# Substitutions in a nanobody against the UPF0738 protein GFC30_1164

The starting design is a 115-residue nanobody directed at the UPF0738 protein GFC30_1164 from Bacillaceae.

Target sequence: MRKTIRITRTEKRGNELWLVSDIPSFSTEGAVPKCYMLVNSDEQAFVYIIEKGDEFVYVSIPQPCWKEIKEVLTEPLTVWLRAGTNELELIGFSEELAYLIDNIAGNANYGEEMEKAVKETFLT

Starting nanobody: QLQLVESGGGLVQAGGSMRLSCAASRNLVLDPMGWHRQAPGKQRELVAKIGLEGIYYADSVKGRFTISRDNTKNTVYLQMNSLKVEDTAVYYCAAGFDIDSFGYWGQGTQVTVSS

The two are predicted to dock like this:
């Protein structure tokens, strides 16, 4: 079973962008950032990978949050996860996001809905 | 854009071995990567996959094929042993940035197993 923390909102605090899950389904205490992102095309989400113990945890950032995270591409923001009371910097977020956008745009293998959503949000 | 370059295909006798390689133009340390094959007149099938959730093999190749990844070379390998005529197919490397599917595909390499 895949362990997922679903982001429900964001908060900007100065030069920090916070990705928030108020009631996570499990604790992320002691997790470390993997500096790596993937997508979930079926759910139209970006996924940042963190590791707790010997397990990967998927920080899912669904489409409603995309306009807010777009700012990391043009602003010197650090990105942070708040999952319940646990806080963790998501190192490498902006670089990984930019790379994913570049490789999804114009690529029908990700599905028409994912490709369209990425283009409309990040490239217009 | 991600590029995938396959190598290692060719002609081999039944019972023989062959190793396929797929070099990626970028480090894909955590991405799912895999090998598919398509025999004449058949649907493309997943043969082996390596990713965050472990390694998968199709039943038809279990115990004979081994997938591995060398992250220092951005390369995934498919070691094929005890080859059978029914393993004859075009083999495609696939990778991508999706947790469940593949956004990028190689052009394919022919593997022909003669009796």
């Amino acid at each position: 079973m895949r362990k997922t923390i679903r982001i429900t909102r964001t908060e900007k605090r100065g030069n920090e962008l916070w990705l928030v899950s108020d009631i996570p389904s499990f604790s992320t205490e002691g997790a470390v950032p993997k500096c790596y992102m993937l997508v979930n095309s079926d759910e139209q989400a970006f996924v940042y990978i963190i590791e707790k113990g010997d397990e990967f945890v998927y920080v899912s950032i669904p489409q409603p949050c995309w306009k807010e995270i777009k700012e990391v591409l043009t602003e010197p923001l650090t990105v942070w996860l708040r999952a319940g009371t646990n806080e963790l910097e998501l190192i490498g977020f902006s670089e990984e996001l930019a790379y994913l956008i570049d490789n999804i745009a114009g690529n029908a293998n990700y599905g028409e809905e994912m490709e369209k959503a990425v283009k409309e949000t990040f490239l217009t | 854009q991600l590029q995938l370059v396959e190598s290692g295909g060719g002609l081999v006798q039944a019972g023989g071995s062959m190793r396929l390689s797929c070099a990626a133009s970028r480090n894909l340390v955590l991405d799912p990567m895999g090998w598919h094959r398509q025999a004449p007149g058949k649907q493309r099938e997943l043969v082996a996959k390596i990713g965050l959730e472990g390694i998968y093999y199709a039943d038809s190749v279990k115990g004979r094929f081994t997938i591995s990844r060398d992250n220092t070379k951005n390369t995934v390998y498919l070691q094929m042993n005890s080859l059978k005529v029914e393993d004859t197919a075009v083999y495609y490397c696939a990778a991508g940035f999706d947790i469940d599917s593949f956004g990028y595909w190689g052009q394919g390499t022919q593997v022909t197993v003669s009796s």

Every structure and binding outcome here comes from computation rather than experiment. Numbering runs sequentially along each chain, without an antibody scheme.

In the binder's CDR3, Phe97 and Ile99 form backbone-to-backbone hydrogen bonds with target strand residue Val39. Binder Asp98 hydrogen-bonds to target Ser41, while binder Gly103 and Tyr104 meet a helical region around target Asn103 and Tyr110. CDR1 and CDR2 lie against target Tyr36, Phe56 and Tyr58. Salt bridges join binder Glu53 and Asp100 to target Arg2, and binder Arg26 to target Glu96.

Each mutant is made from the best design so far, and its substitutions carry forward only if it ranks higher.

## Asp31Pro/Glu53Asp

Is Asp31Pro/Glu53Asp harmful or helpful to the complex?

Prediction: Harmful. Binder Asp31 hydrogen-bonds to target Tyr36 and rests against Leu38, whereas proline only grazes Tyr36. Binder Asp53 keeps glutamate's links to target Arg2 and Tyr58, so proline is the likelier cause, though neither substitution is tested alone.

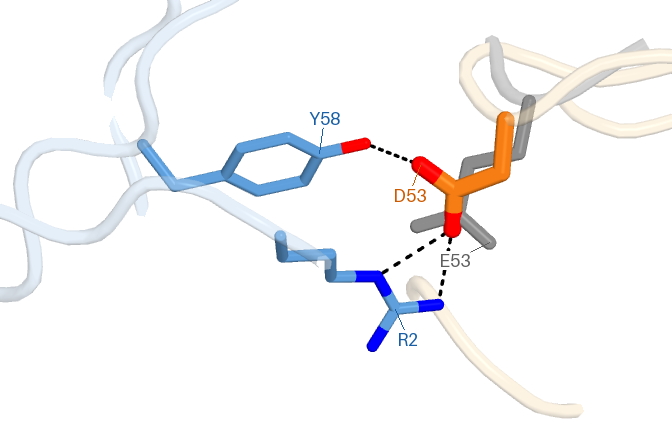
Glu53Asp, with the old side chain gray, the new one orange, and target Arg2 and Tyr58 blue. Each close-up shows one of several predicted models, with close polar atoms joined by dashes; the description keeps to bonds found in a majority of the models.

## Ile99Trp/Gly103Gln

A colleague thinks Ile99Trp/Gly103Gln binds more poorly than the best design so far. Is that so?

Prediction: Yes, far poorer binding is expected. The mutant cannot be placed reliably on the target, so its contacts are unknown. Tryptophan may be too bulky for binder Ile99's place among target Arg2, Leu38, Asn40 and Tyr58.

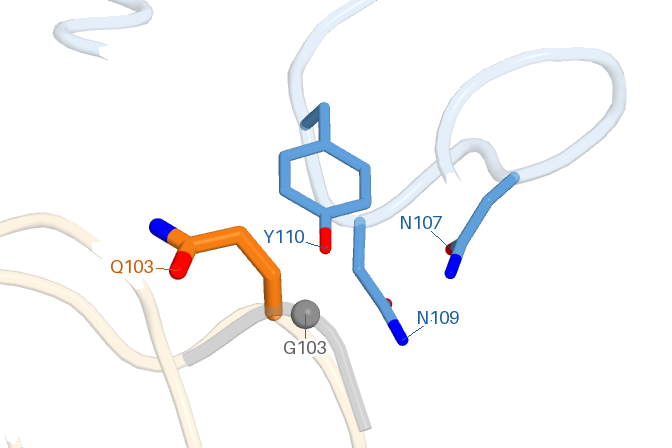
Gly103Gln laid onto the earlier design's pose, near target Asn107, Asn109 and Tyr110.

## Asp31Val/Tyr104Arg

If Asp31Val/Tyr104Arg were built, would it beat the best design so far?

Prediction: Probably not; they would be about even. Binder Val31 touches target Tyr36 without aspartate's hydrogen bond. Binder Arg104 keeps the bond to target Asn103's backbone but loses those contacts tyrosine makes with its side chain and Tyr110. New packing by binder Leu30 and Leu52 may compensate.

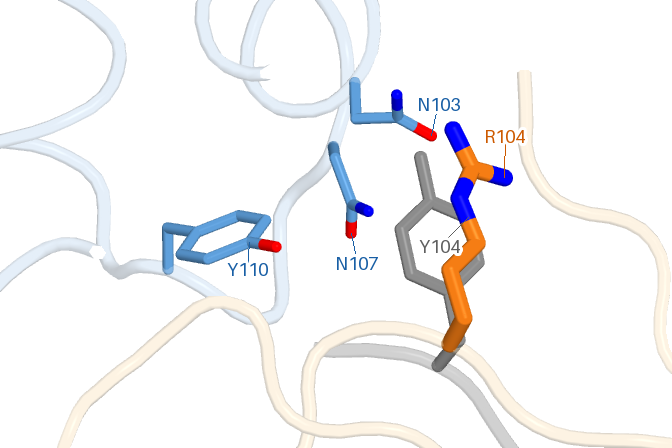
Tyr104Arg beside target Asn103, Asn107 and Tyr110.

## Leu30Tyr

True or false: Leu30Tyr binds less tightly than the best design so far.

Prediction: False; it is modelled to bind more tightly. Binder residue 30 stays against target Tyr36 and Phe56 and trades Ile49 for Lys34. A broad ring plausibly suits these aromatic neighbours and lysine's long carbon chain. Tyr30 carries forward.

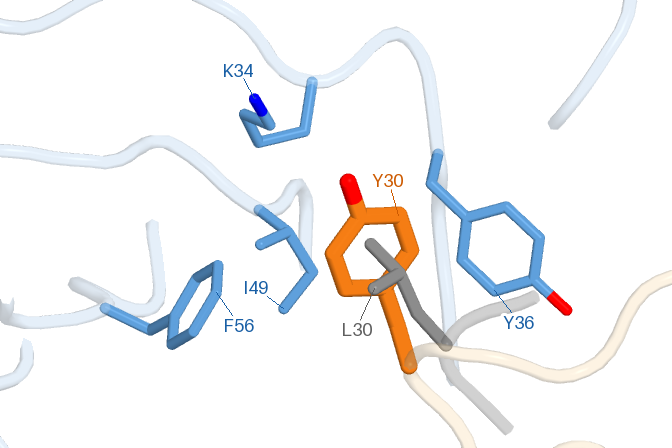
Leu30Tyr among target Lys34, Tyr36, Ile49 and Phe56.

## Leu28Ile

Does Leu28Ile enhance binding to the target?

Prediction: No, it reduces predicted binding. Binder Leu28 only brushes target Tyr36, and isoleucine makes no lasting contact. The contacts explain little; branching nearer the backbone might alter CDR1's shape.

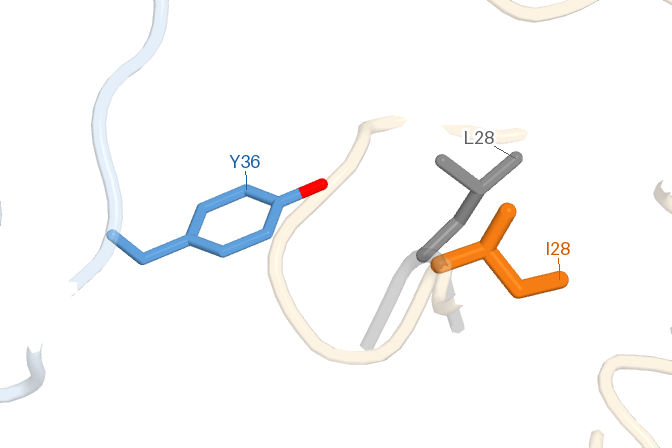
Leu28Ile near target Tyr36.

## Gly103Leu

Does Gly103Leu help or harm the complex?

Prediction: It harms it. Binder Leu103 adds packing against target Asn109 and Tyr110 but loses glycine's backbone hydrogen bond to Asn107. Binder Phe97 and Tyr104 also lose bonds, to target Tyr110 and Asn103 respectively, suggesting that leucine unsettles this polar network.

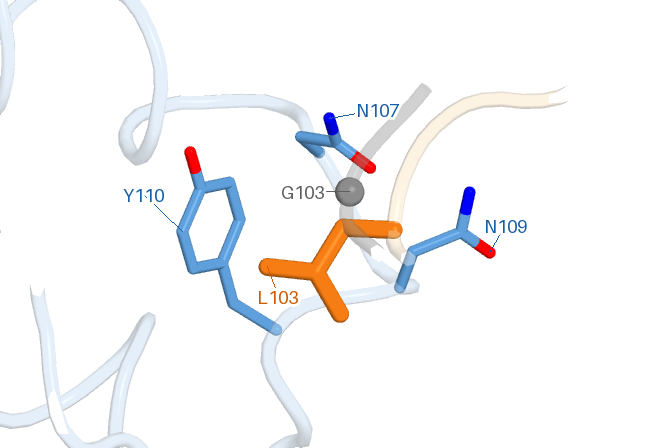
Gly103Leu beside target Asn107, Asn109 and Tyr110.

## Ile99Tyr/Tyr104Ser

Is it true, as a colleague suspects, that Ile99Tyr/Tyr104Ser binds more poorly than the best design so far?

Prediction: Yes, computed binding is weaker. The binder's new Tyr99 keeps isoleucine's contacts and reaches target Val47. Binder Ser104, however, loses tyrosine's hydrogen bonds and packing with target Asn103, probably because it is too short. Either substitution could contribute.

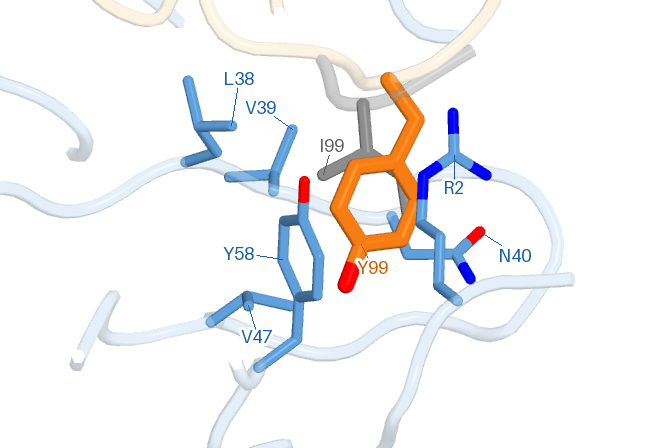
Ile99Tyr among target Arg2, Leu38, Val39, Asn40, Val47 and Tyr58.

## Arg26Trp/Asp100Trp

Would Arg26Trp/Asp100Trp, once built, outperform the best design so far?

Prediction: Probably not; it would fall far short. No dependable binding arrangement emerges. Uncharged tryptophans cannot reproduce the salt bridges from binder Arg26 to target Glu96 and binder Asp100 to target Arg2. Lost charge, added bulk or both may be responsible.

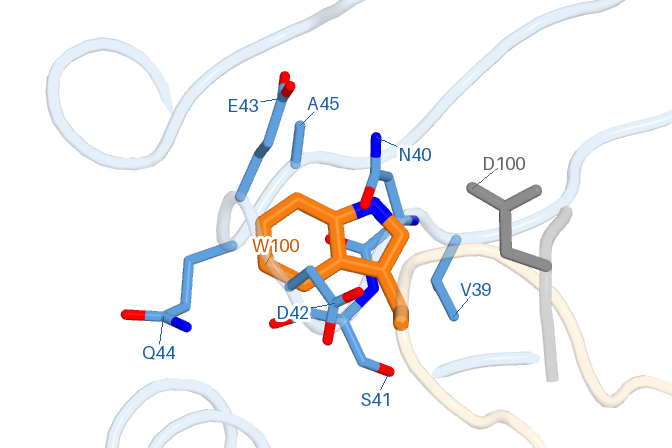
Asp100Trp laid onto the earlier design's pose, beside target Val39 through Ala45.

## Leu52Phe

True or false: Leu52Phe holds the target less tightly than the best design so far.

Prediction: True, a looser hold is expected. In CDR2, leucine touches target Phe56, while phenylalanine also reaches Tyr36, Leu38 and Tyr58. Binder Asp31 loses contact with target Leu38, which may signal crowding, but the contacts give no clear explanation.

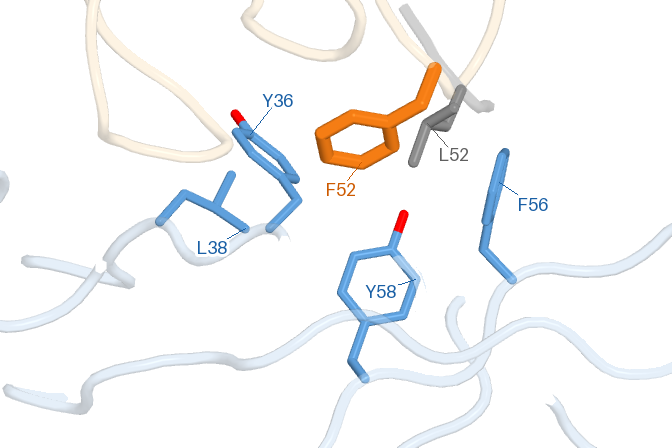
Leu52Phe against target Tyr36, Leu38, Phe56 and Tyr58.

## Glu53Ser/Phe102Val

Does Glu53Ser/Phe102Val strengthen binding?

Prediction: No, modelled binding weakens. Short, neutral serine loses binder Glu53's salt bridge to target Arg2, a plausible cause. Binder residue 102 hardly meets target Asn109 in either form, although changing it could affect CDR3, where Phe97 loses its backbone bond to target Tyr110.

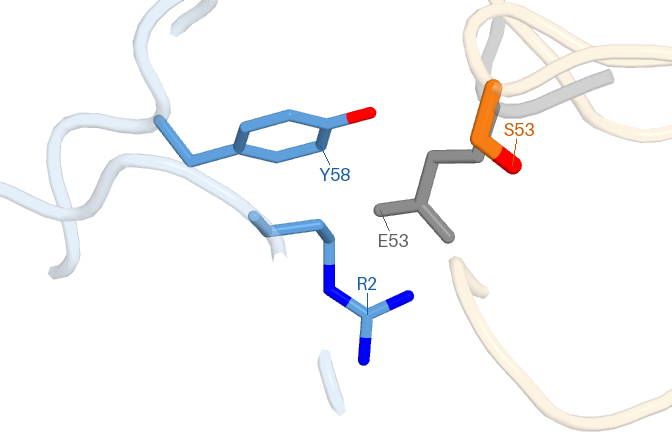
Glu53Ser near target Arg2 and Tyr58.

## Tyr30Leu/Leu52Trp

Is Tyr30Leu/Leu52Trp helpful or harmful to the complex?

Prediction: Harmful. Returning binder residue 30 to leucine gives up target Lys34 and Phe56. Binder Trp52 spreads across target Tyr36, Leu38, Phe56 and Tyr58, but neighbouring binder Glu53 loses its salt bridge. The wider coverage apparently fails to repay these losses.

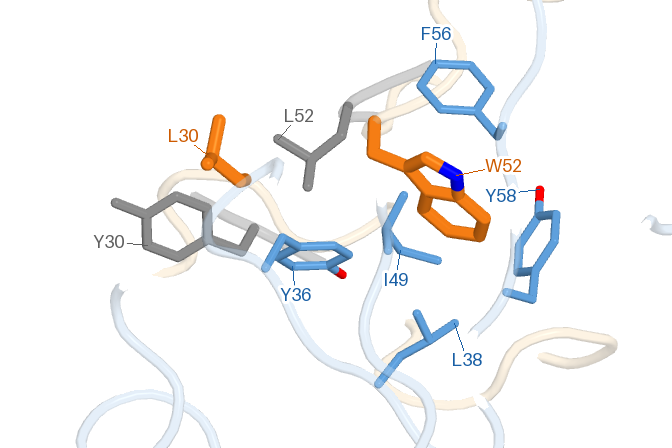
Tyr30Leu/Leu52Trp, with the old binder laid onto the new pose, near target Tyr36, Leu38, Ile49, Phe56 and Tyr58.

## Phe97Ile/Asp98His

A colleague expects Phe97Ile/Asp98His to bind more poorly than the best design so far. Would you agree?

Prediction: Yes, predicted binding is far poorer. Binder Ile97 loses phenylalanine's contact with target Tyr99 but gains others, and binder His98 preserves the hydrogen bonds to target Ser41. The contacts do not explain so large a drop; the original ring or compact acid may fit better.

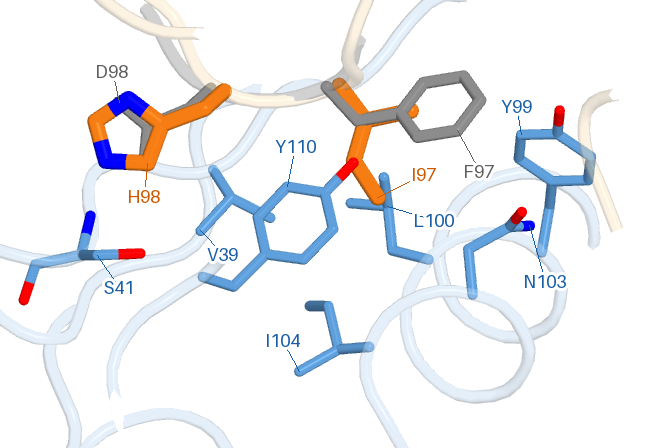
Phe97Ile/Asp98His among target Val39, Ser41, Tyr99, Leu100 and Tyr110.

## Val29Ser/Gly103Gln

Assuming Val29Ser/Gly103Gln were built, would it beat the best design so far?

Prediction: Most likely, yes. Binder Gln103 keeps the backbone bond to target Asn109 and adds packing there and on Tyr110. Its bond to target Asn107 goes, but binder Tyr104 gains one. Binder Arg26 loses its salt bridge, and binder residue 29 has no stable target contact before or after.

Leucine at 103 packs similarly yet ranks lower, so glutamine's polarity or an indirect effect of Ser29 may matter. Both substitutions carry forward.

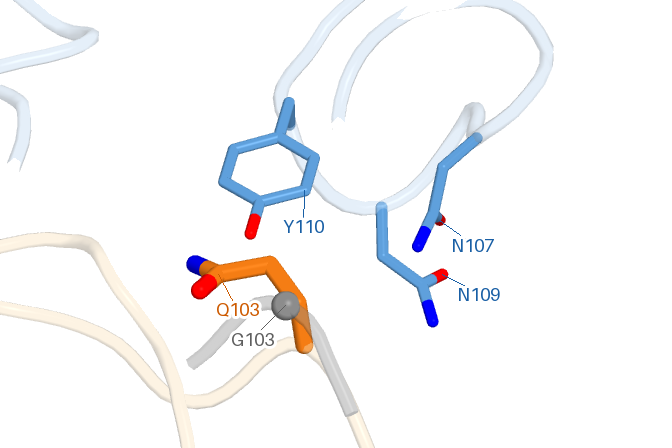
Gly103Gln beside target Asn107, Asn109 and Tyr110.

## Asp98Phe/Asp100Glu

True or false: Asp98Phe/Asp100Glu binds less tightly than the best design so far.

Prediction: True; computed binding is far weaker. Binder Phe98 gains packing on target Tyr110 and Met114 but loses aspartate's hydrogen bonds to Ser41. Binder Glu100 retains the salt bridge to target Arg2 while approaching the negative target Asp42. Lost bonds and charge repulsion may both contribute.

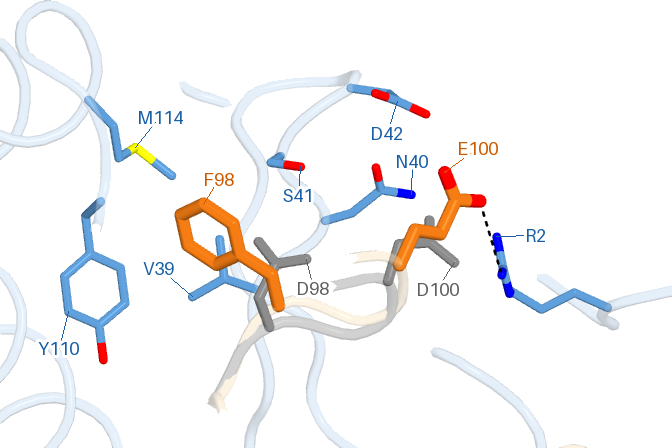
Asp98Phe/Asp100Glu near target Arg2, Ser41, Asp42, Tyr110 and Met114.

## Ile99Val/Tyr104Ala

Does Ile99Val/Tyr104Ala enhance binding?

Prediction: No, binding is expected to fall. Binder Val99 keeps isoleucine's packing partners but loses a backbone bond to target Arg2. Binder Ala104 gives up tyrosine's hydrogen bonds to target Asn103, Asn107 and Tyr110, which looks like the greater cost.

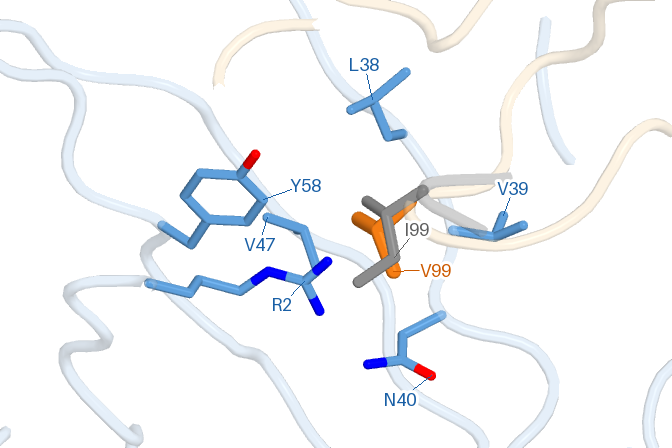
Ile99Val among target Arg2, Leu38, Val39, Asn40, Val47 and Tyr58.

## Leu52Val/Gln103Met

Does Leu52Val/Gln103Met harm or help the complex?

Prediction: It harms it. The shorter binder Val52 keeps target Phe56 but no longer reaches Ile49 or Tyr58. Binder Met103 retains glutamine's contacts and adds a backbone bond to target Asn107. Lost packing is the visible suspect, though methionine's lower polarity may also count.

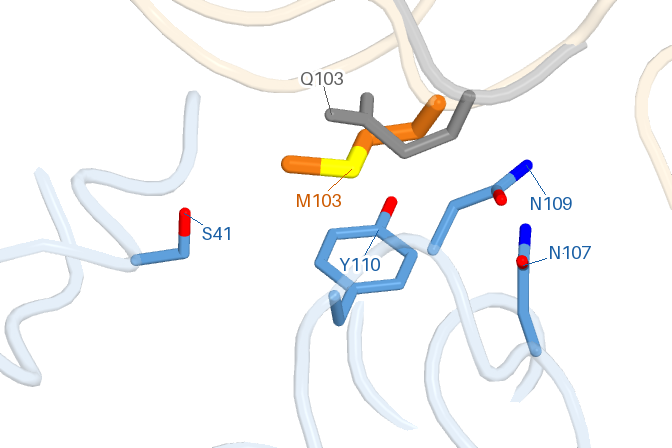
Gln103Met near target Ser41, Asn107, Asn109 and Tyr110.

## Asp31Ser/Ile99Leu

A colleague believes Asp31Ser/Ile99Leu binds more poorly than the best design so far. Does it?

Prediction: No, it is modelled to bind more strongly. Binder Ser31 still hydrogen-bonds to target Tyr36, though its backbone bond there goes, and binder Leu99 keeps isoleucine's contacts. Binder Leu2 and Asn27 gain backbone bonds to target Asn103 and Tyr36 respectively, and binder Arg26 regains its salt bridge. This suggests better overall seating, attributable to neither substitution alone. Both carry forward.

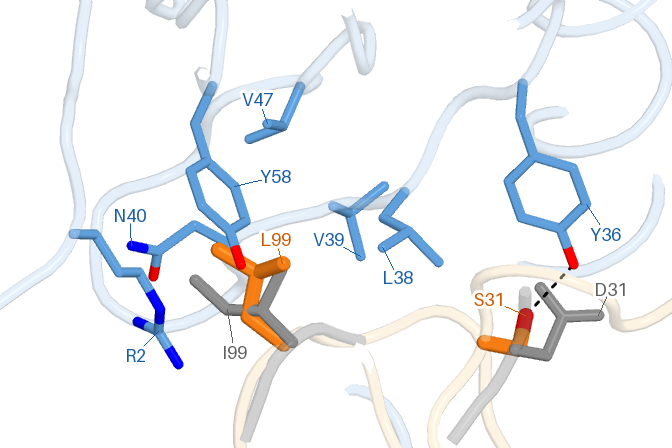
Asp31Ser/Ile99Leu with target Arg2, Tyr36, Leu38, Val39, Asn40 and Tyr58.

## What this target wants from a binder

The best design overall is Val29Ser/Leu30Tyr/Asp31Ser/Ile99Leu/Gly103Gln. It ranks far above the start, and its interface is confidently predicted.

Final sequence: QLQLVESGGGLVQAGGSMRLSCAASRNLSYSPMGWHRQAPGKQRELVAKIGLEGIYYADSVKGRFTISRDNTKNTVYLQMNSLKVEDTAVYYCAAGFDLDSFQYWGQGTQVTVSS

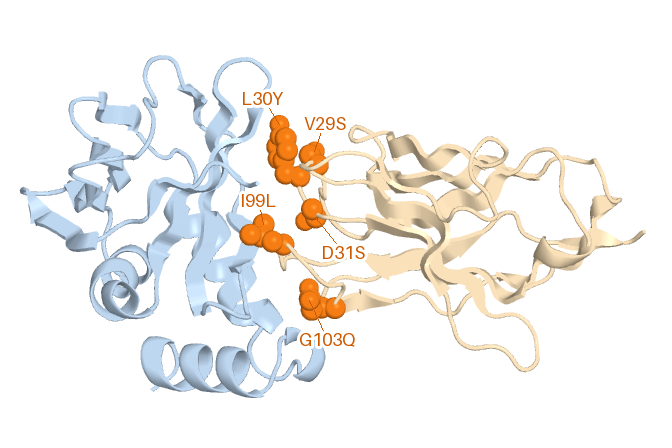
The final complex, with the target pale blue, the binder pale orange and side chains that differ from the start as orange spheres.

The predictions favor a CDR3 whose backbone pairs with target Val39. Around that pairing, the binder does best with aromatic Phe97 against target Tyr99 and Leu100, compact Asp98 bonded to target Ser41, and a medium aliphatic residue such as leucine at 99. Binder Gln103 and Tyr104 suit the target's asparagine-rich helical region, although arginine at 104 is tolerated in one pairing.

In the binder's other loops, the predictions favor tyrosine at 30, the one gain isolated to a single substitution, along with small, polar serine at 31 and leucine at 52. They also favor keeping binder Glu53 and Asp100 facing target Arg2, and binder Arg26 near target Glu96.

They disfavor isoleucine at binder position 28, leucine at 103 and large rings at 52. Paired substitutions also argue, less directly, against shrinking 52 or 104, putting proline at 31, rings at 98 or 99 or isoleucine at 97, and removing the salt-bridging charges or lengthening Asp100. Several bulkier mutants touch more of the target yet rank lower, so matching size and polarity appears to matter more than adding contacts.